Sequence changes in a minibinder against a BrnT family toxin

The target is a BrnT family toxin from Pseudomonadota.

Target sequence: MELEYDPNKRDKTLTERGLDFARAVEVFAGHHFTLEDTREEYVESRYITVGTLDGRMIVMVWTPRGEARRIISMRKANDREQARYAHRLG

Starting binder: NIYKEIVKKLSKFSKKEKEEEVKKMLKKNGFKKTAKIFYSALDPDDEPSFEFVQITNKILKEIKKTGNIEEGLLKILEAAIEMLKEYEKQ

Modelled complex:
């Protein structure tokens, strides 16, 4: 799986949150689930994935780019998300 | 975020007052902008709630199918209000 991302946003997210876009391949390789965001008529499809990185639940937004996936954002799941979705990551 | 403030103000309205405000916003801004105001209250900076996207995807699809624009916008507003209350408890 190939990844793309804005290098400035990757660096900012890594510095501020300790989450590296480059490690999205690890999230996709583990247990995860994905929803398409269809609330707007995006030029490109937009997806939301809930998975884990270093044993912590995370939420990623991404879009397909040919054979690659462009990572738009990555954050830690909040308390409600962890409580609601932990069972689905088994 | 200004969208969160708008939704919080509307959360204090009666059902009838919410319906009137949705009509005003629809007339002033149109459907797409009004809907975006409501669902952006939770999703600043491209970091949406998985649950909220799931809910709002369904409501928006329902609006396209039925043409019940005002009713659908009210449902999105009520969902946003409920989700904001849940997030503020954490």
């Amino acid at each position: 799986m190939e990844l793309e991302y804005d290098p400035n946003k990757r660096d900012k997210t890594l510095t501020e949150r300790g989450l590296d876009f480059a490690r999205a391949v690890e999230v996709f390789a583990g247990h995860h689930f994905t929803l398409e965001d269809t609330r707007e008529e995006y030029v490109e499809s937009r997806y939301i994935t809930v998975g884990t990185l270093d044993g912590r639940m995370i939420v990623m937004v991404w879009t397909p780019r040919g054979e690659a996936r462009r990572i738009i954002s990555m954050r830690k799941a909040n308390d409600r998300e962890q409580a609601r979705y932990a069972h689905r990551l088994g | 975020n200004i969208y969160k403030e708008i939704v919080k103000k509307l959360s204090k309205f009666s059902k009838k007052e919410k319906e009137e405000e949705v009509k005003k916003m629809l007339k002033k801004n149109g459907f797409k902008k009004t809907a975006k105001i409501f669902y952006s209250a939770l999703d600043p900076d491209d970091e949406p709630s998985f649950e909220f996207v799931q809910i709002t995807n369904k409501i928006l699809k329902e609006i396209k199918k039925t043409g019940n624009i005002e009713e659908g916008l009210l449902k999105i507003l009520e969902a946003a209000i409920e989700m904001l209350k849940e997030y503020e408890k954490q």

The structures and binding outcomes described here are all computed predictions, with no affinity measurements behind them.

1. Binder Glu47, in a loop, forms a salt bridge with target Arg17 and lies against Ser73 and Arg75, while binder Gln54 grazes target Leu35. What do p.Glu47Asn and p.Gln54Glu do? Predicted affinity rises, and this mutant becomes the parent, the design on which further changes are made. Asn47 hydrogen-bonds to target Arg75 and Glu54 settles against Leu35. These gains may outweigh the lost salt bridges to target Arg17 and, from binder Asp43, to target Arg39, though neither change is tested alone.

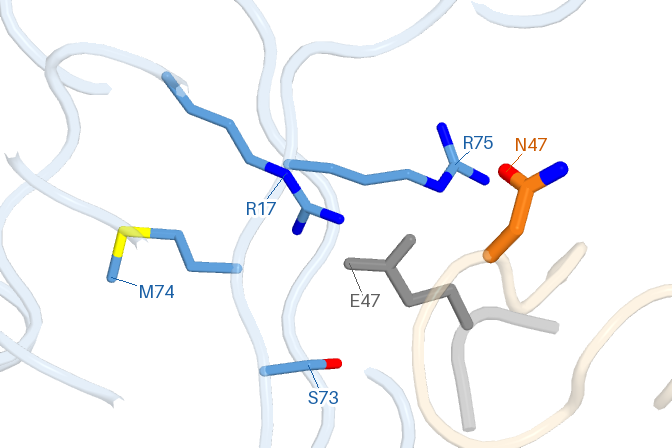
The p.Glu47Asn change near target Arg17, Ser73 and Arg75, with the old side chain gray, the new one orange and target residues blue. The close-ups each come from a single predicted structure, whose polar contacts are dashed; the description keeps to bonds found in a majority of the models.

2. Binder Tyr39 rests on target Arg39 and Glu40 and hydrogen-bonds to both; binder Tyr87 hydrogen-bonds to target Glu81. How does a mutant with p.Tyr39Arg and p.Tyr87Trp fare? It is predicted to bind worse, so the parent stays. The new arginine pairs with target Glu40 but also brings positive charge close to target Arg39, and Trp87 lies against target Arg75 without the Glu81 bond. Either the repulsion or the missing hydroxyls could be responsible.

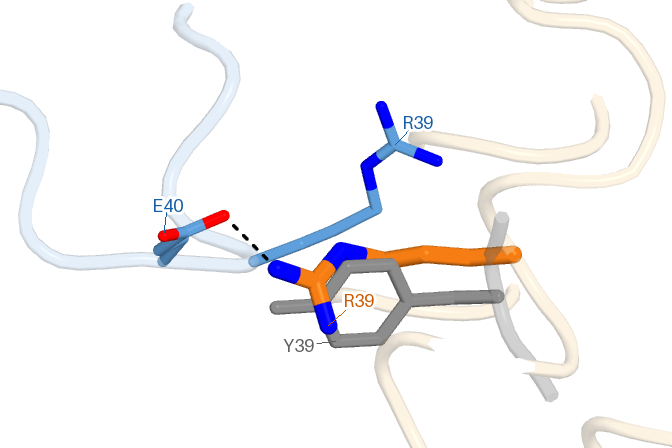
The p.Tyr39Arg change beside target Arg39 and Glu40.

3. Binder Lys32 skims target Glu41, while binder Lys36 and Glu86 form salt bridges with target Glu40 and Arg80, respectively. What follows from p.Lys32Arg, p.Lys36Gly and p.Glu86Val? Predicted binding is weaker, and the changes are dropped. Arg32 and Gly36 only brush the target, and Val86 touches Arg80 without offering a countercharge. Losing these charge pairs probably costs more than new ones elsewhere repay.

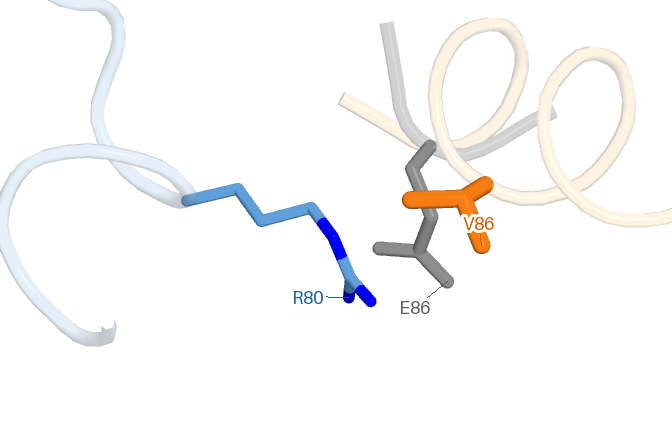
The p.Glu86Val change beside target Arg80.

4. Binder Leu10 makes no lasting contact with the target, Met83 just reaches target Arg80, and Glu86 pairs with that same arginine. Where do p.Leu10Phe, p.Met83Ile and p.Glu86Asp lead? The mutant is predicted to bind better and becomes the parent. Phe10 stays off the interface, Ile83 packs against Arg80, and Asp86 keeps the salt bridge. Binder Tyr87 also leans on Arg80, and binder Asp43 regains target Arg39. A closer fit around Arg80 is a plausible reason, but the credit belongs to the group.

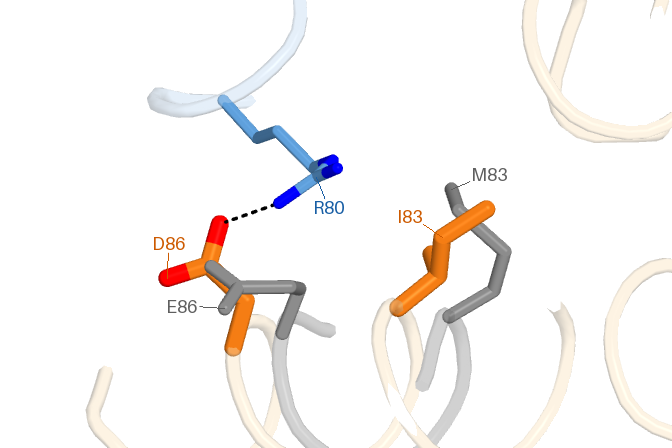
The p.Glu86Asp and p.Met83Ile changes around target Arg80.

5. In this parent, Asn47 hydrogen-bonds to target Ser73, Arg75 and the backbone of Val59, and touches Val61. Binder Glu51 forms salt bridges with target Arg80 and Arg84. What happens with p.Asn47Leu and p.Glu51Asn? Predicted affinity falls sharply, and the parent is kept. The mutant cannot be placed reliably on the target, so its contacts are unknown. Leucine's side chain cannot hydrogen-bond and asparagine has no charge, so both sites may suffer.

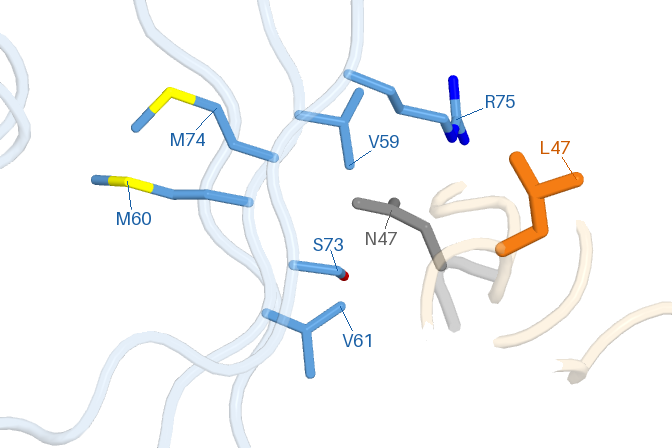
The p.Asn47Leu change near target Val59, Val61, Ser73 and Arg75.

6. Binder Asn47 bonds to the target strands bearing Val59 and Ser73, and binder Asp86 pairs with target Arg80. How do the longer, starting residues compare, restored by p.Asn47Glu and p.Asp86Glu? Predicted binding is weaker, and neither is retained. Glu47 recovers the salt bridge to target Arg17 but gives up asparagine's hydrogen bonds. Glu86 touches Arg80 without the bridge it makes in earlier designs. Shorter side chains seem to suit this parent, though the two effects cannot be separated.

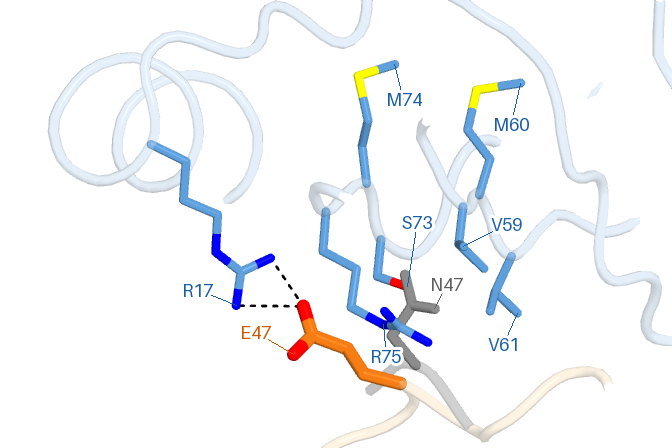
The p.Asn47Glu change near target Arg17, Val59, Ser73 and Arg75.

7. Binder Pro48 sits against target Ile48, and its backbone hydrogen-bonds to target Arg75. Binder Ser49 skirts Arg75 and Glu81, and binder Ile83 rests on Arg80. What is the effect of p.Pro48Lys, p.Ser49Asp and p.Ile83Leu? This mutant is predicted to bind worse and is set aside. Lys48 pairs with target Asp37 but nears target Arg39; Asp49 pairs with Arg80 but nears Glu81; Leu83 still touches Arg80. Each new attraction thus comes with a likely repulsion, and binder Asn47 loses its hold on Val59 and Val61.

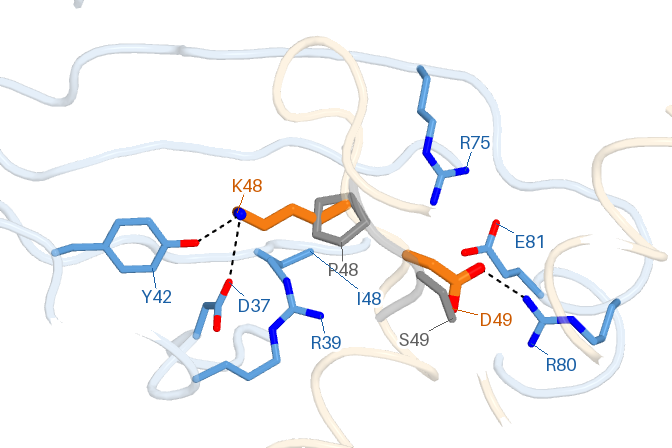
The p.Pro48Lys and p.Ser49Asp changes among target Asp37, Arg39, Ile48, Arg80 and Glu81.

8. Binder Glu54 now only grazes target Leu35 and Tyr85, while binder Tyr87 hydrogen-bonds to target Asn78 and lies against Arg80. What comes of p.Glu54Tyr and p.Tyr87Thr? Predicted affinity falls steeply, leaving the parent in place. Tyr54 makes little contact with Leu35, and Thr87 scarcely reaches Asn78 or Arg80. Binder Tyr39 and Asn47 also lose hydrogen bonds. The ring added at 54 apparently cannot make up for the one removed at 87.

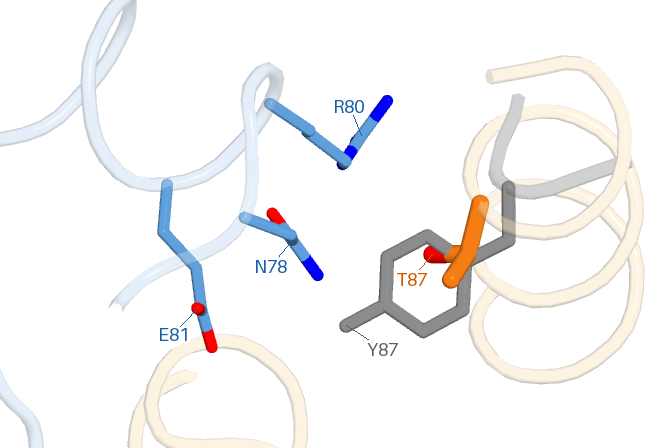
The p.Tyr87Thr change near target Asn78, Arg80 and Glu81.

9. Binder Asp86, on the last helix, holds a salt bridge with target Arg80. What does p.Asp86Lys do by itself? The mutant is predicted to bind much worse and is discarded. Lys86 still touches Arg80, but now positive charge faces positive charge, and contacts with target Thr38 and Glu40 are lost too. This lone change is good evidence that charge matters at position 86.

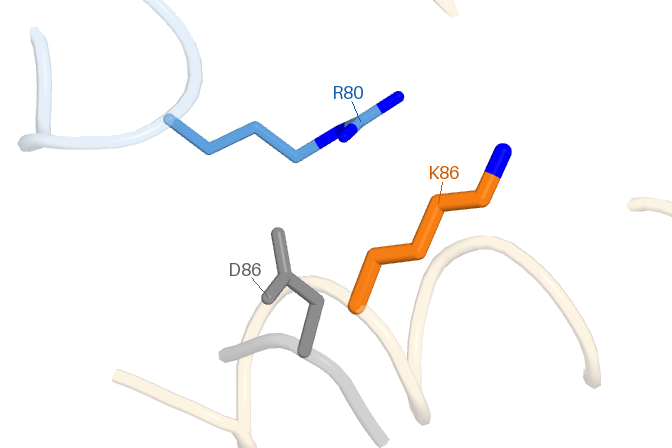
The p.Asp86Lys change beside target Arg80.

10. Binder Lys15, in the second helix, has no regular contact with the target. Does p.Lys15Arg make a difference? Predicted affinity is about the same, and the parent stays. Arg15 keeps the charge and also remains clear of the target, which probably explains why so little happens.

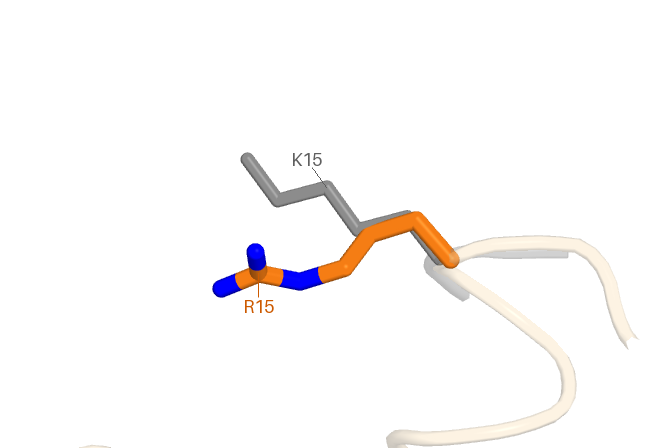
The p.Lys15Arg change, with no target residue close enough to draw.

11. Binder Pro48 touches target Ile48 and makes a backbone hydrogen bond to Arg75. How does p.Pro48Val compare? Predicted binding is weaker, so proline stays. Val48 keeps those contacts and adds target Val61, and binder Asp45 finds new partners, but Asn47 loses its bonds to target Val59 and Ser73. Asn47 also slips in the Lys48 mutant, suggesting that proline's rigid ring holds its neighbor in position.

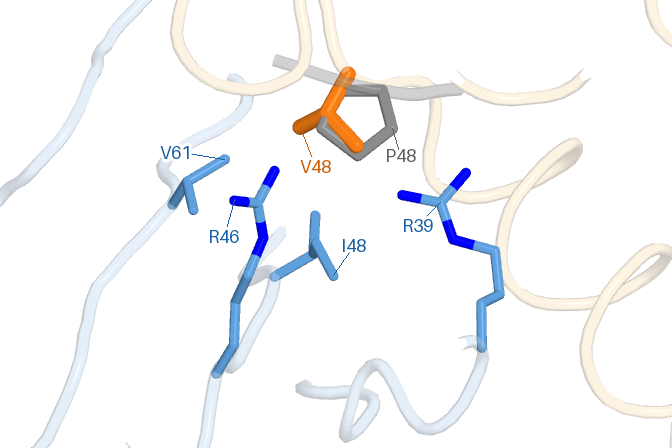
The p.Pro48Val change near target Ile48 and Val61.

12. Binder Asp45 has no stable partner on the target. Binder Phe50 nestles among target Phe33, Leu35, Ile48, Val50 and Tyr85, and binder Glu51 pairs with Arg80 and Arg84. What results from p.Asp45Gln, p.Phe50Trp and p.Glu51Pro? Predicted binding is far weaker, and all are dropped. No dependable model of the complex emerges. Tryptophan may be too bulky for the hydrophobic patch, while proline removes both a charge and a backbone hydrogen-bond donor, but the blame cannot be assigned.

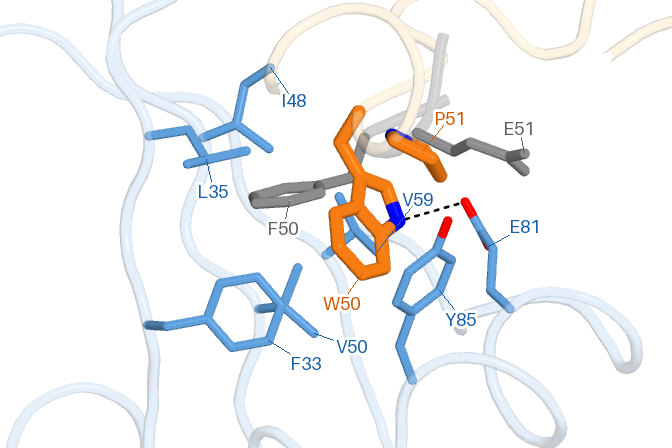
The p.Phe50Trp and p.Glu51Pro changes near target Phe33, Leu35, Ile48, Val50 and Tyr85.

13. Binder Val53 fits against target Leu35, Asp37, Arg39 and Ile48. What does one more carbon do, in p.Val53Ile? Predicted affinity falls a long way, and valine is kept. Ile53 touches the same residues, and binder Glu54 gains a salt bridge to target Arg88, but binder Asn47 and Asn57 lose hydrogen bonds to target Arg75 and Arg39, respectively. The site may be so tight that extra bulk shifts the helix.

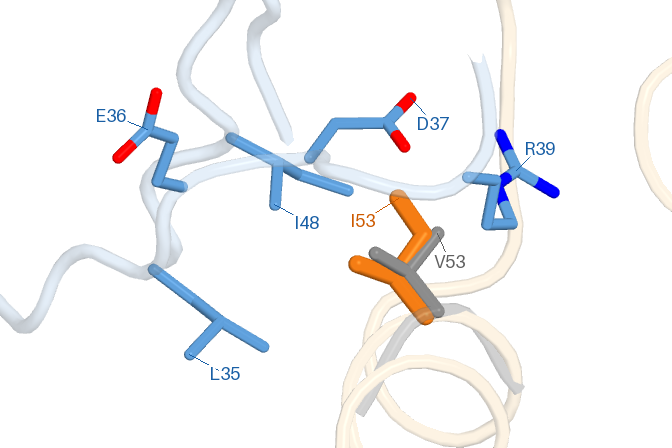
The p.Val53Ile change among target Leu35, Asp37, Arg39 and Ile48.

14. Binder Pro44 lies in the loop leading to Asn47 and makes no persistent target contact. What about p.Pro44Gly? Predicted affinity rises, and this mutant becomes the parent. Gly44 has no regular contact either, so the interface does not explain the gain. Glycine's flexibility might let the loop settle more comfortably.

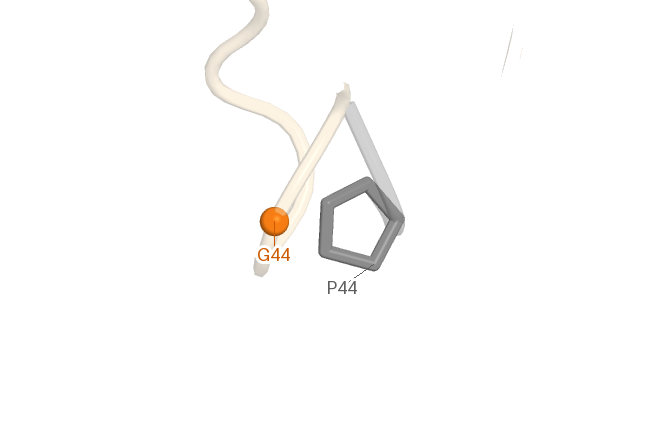
The p.Pro44Gly change, with the old binder laid onto the new pose and no target residue close enough to draw.

15. Binder Asp45 now brushes target Arg17 and Ser73, while Phe50 covers the patch of target Phe33, Thr34, Leu35, Ile48, Val50 and Tyr85. How do p.Asp45Thr and p.Phe50His turn out? The mutant is predicted to bind far worse, and the parent stands. Its position on the target is too uncertain to read contacts from. Putting a smaller, polar ring on a hydrophobic patch is the likelier cause, although both Phe50 replacements come with a change at 45.

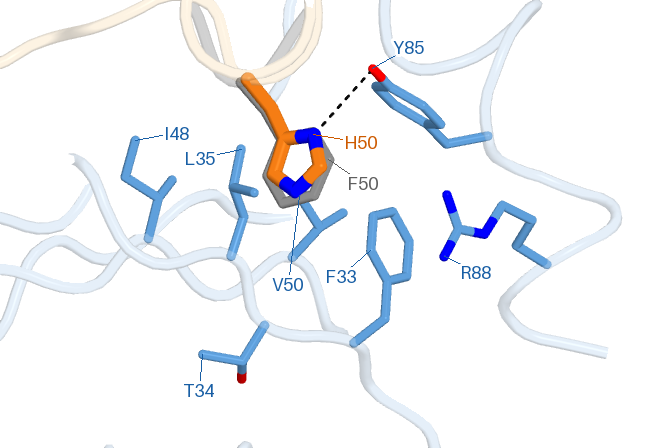
The p.Phe50His change near target Phe33, Leu35, Ile48, Val50 and Tyr85.

16. Binder Asp43 forms a salt bridge with target Arg39, and binder Asn47 hydrogen-bonds to target Val59, Ser73 and Arg75. What do p.Asp43Ala and p.Asn47Tyr bring? Predicted binding is much weaker, and neither is kept. Ala43 hardly reaches Arg39, Tyr47 holds no lasting contact, and binder Lys36 and Tyr39 lose their bonds to target Glu40. Tyrosine is probably too large for asparagine's niche, though the lost charge may contribute.

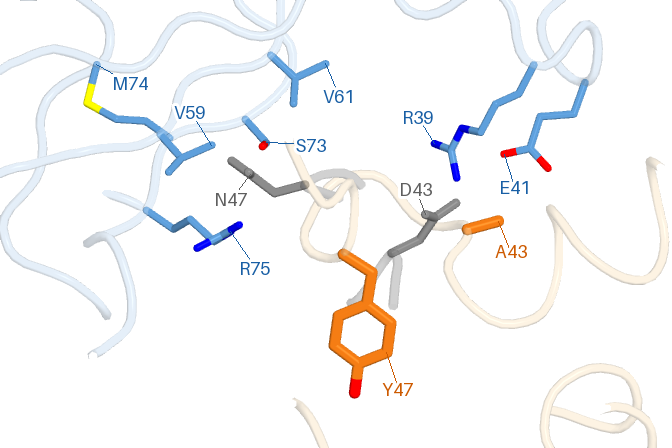
The p.Asn47Tyr and p.Asp43Ala changes near target Arg39, Val59, Ser73 and Arg75.

The best design overall is mutant 14, which carries p.Leu10Phe, p.Pro44Gly, p.Glu47Asn, p.Gln54Glu, p.Met83Ile and p.Glu86Asp. It is predicted to bind far better than the starting binder, with a confidently modelled interface.

Final binder: NIYKEIVKKFSKFSKKEKEEEVKKMLKKNGFKKTAKIFYSALDGDDNPSFEFVEITNKILKEIKKTGNIEEGLLKILEAAIEILKDYEKQ

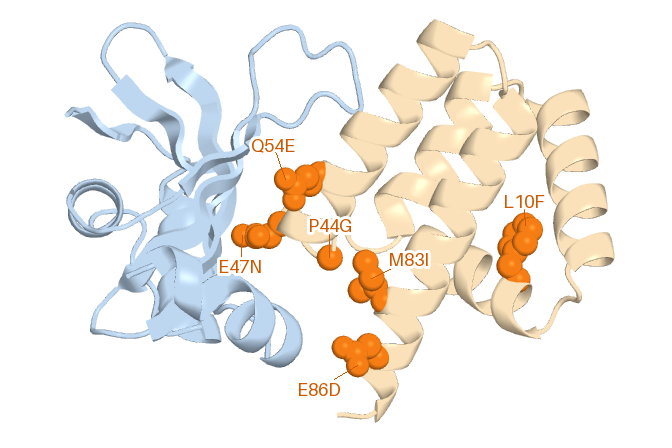
The whole final complex, with the target pale blue, the binder pale orange and side chains that differ from the start as orange spheres.

The predictions favor a closely fitted hydrophobic center, with binder Phe50 and Val53 against target Leu35, Ile48 and their neighbors. Beside it they favor a small hydrogen-bonding side chain, Asn47, for target Val59, Ser73 and Arg75, in a loop with proline at 48 and glycine at 44.

Around this center, the models favor opposite charges: binder Glu51 and Asp86 for target Arg80, Glu51 also for Arg84, Asp43 for target Arg39, and Lys36 for target Glu40. Binder Tyr39 and Asn57 hydrogen-bond along the target loop around Arg39, while Ile83 and Tyr87 lie against Arg80.

The clearest things to avoid, each tested alone, are positive charge at 86, extra bulk at 53 and valine in place of Pro48. Mutants with combined changes also argue, less directly, against replacing Asn47, Phe50, Glu51 or the tyrosines at 39 and 87, and against adding a salt bridge that brings like charges together.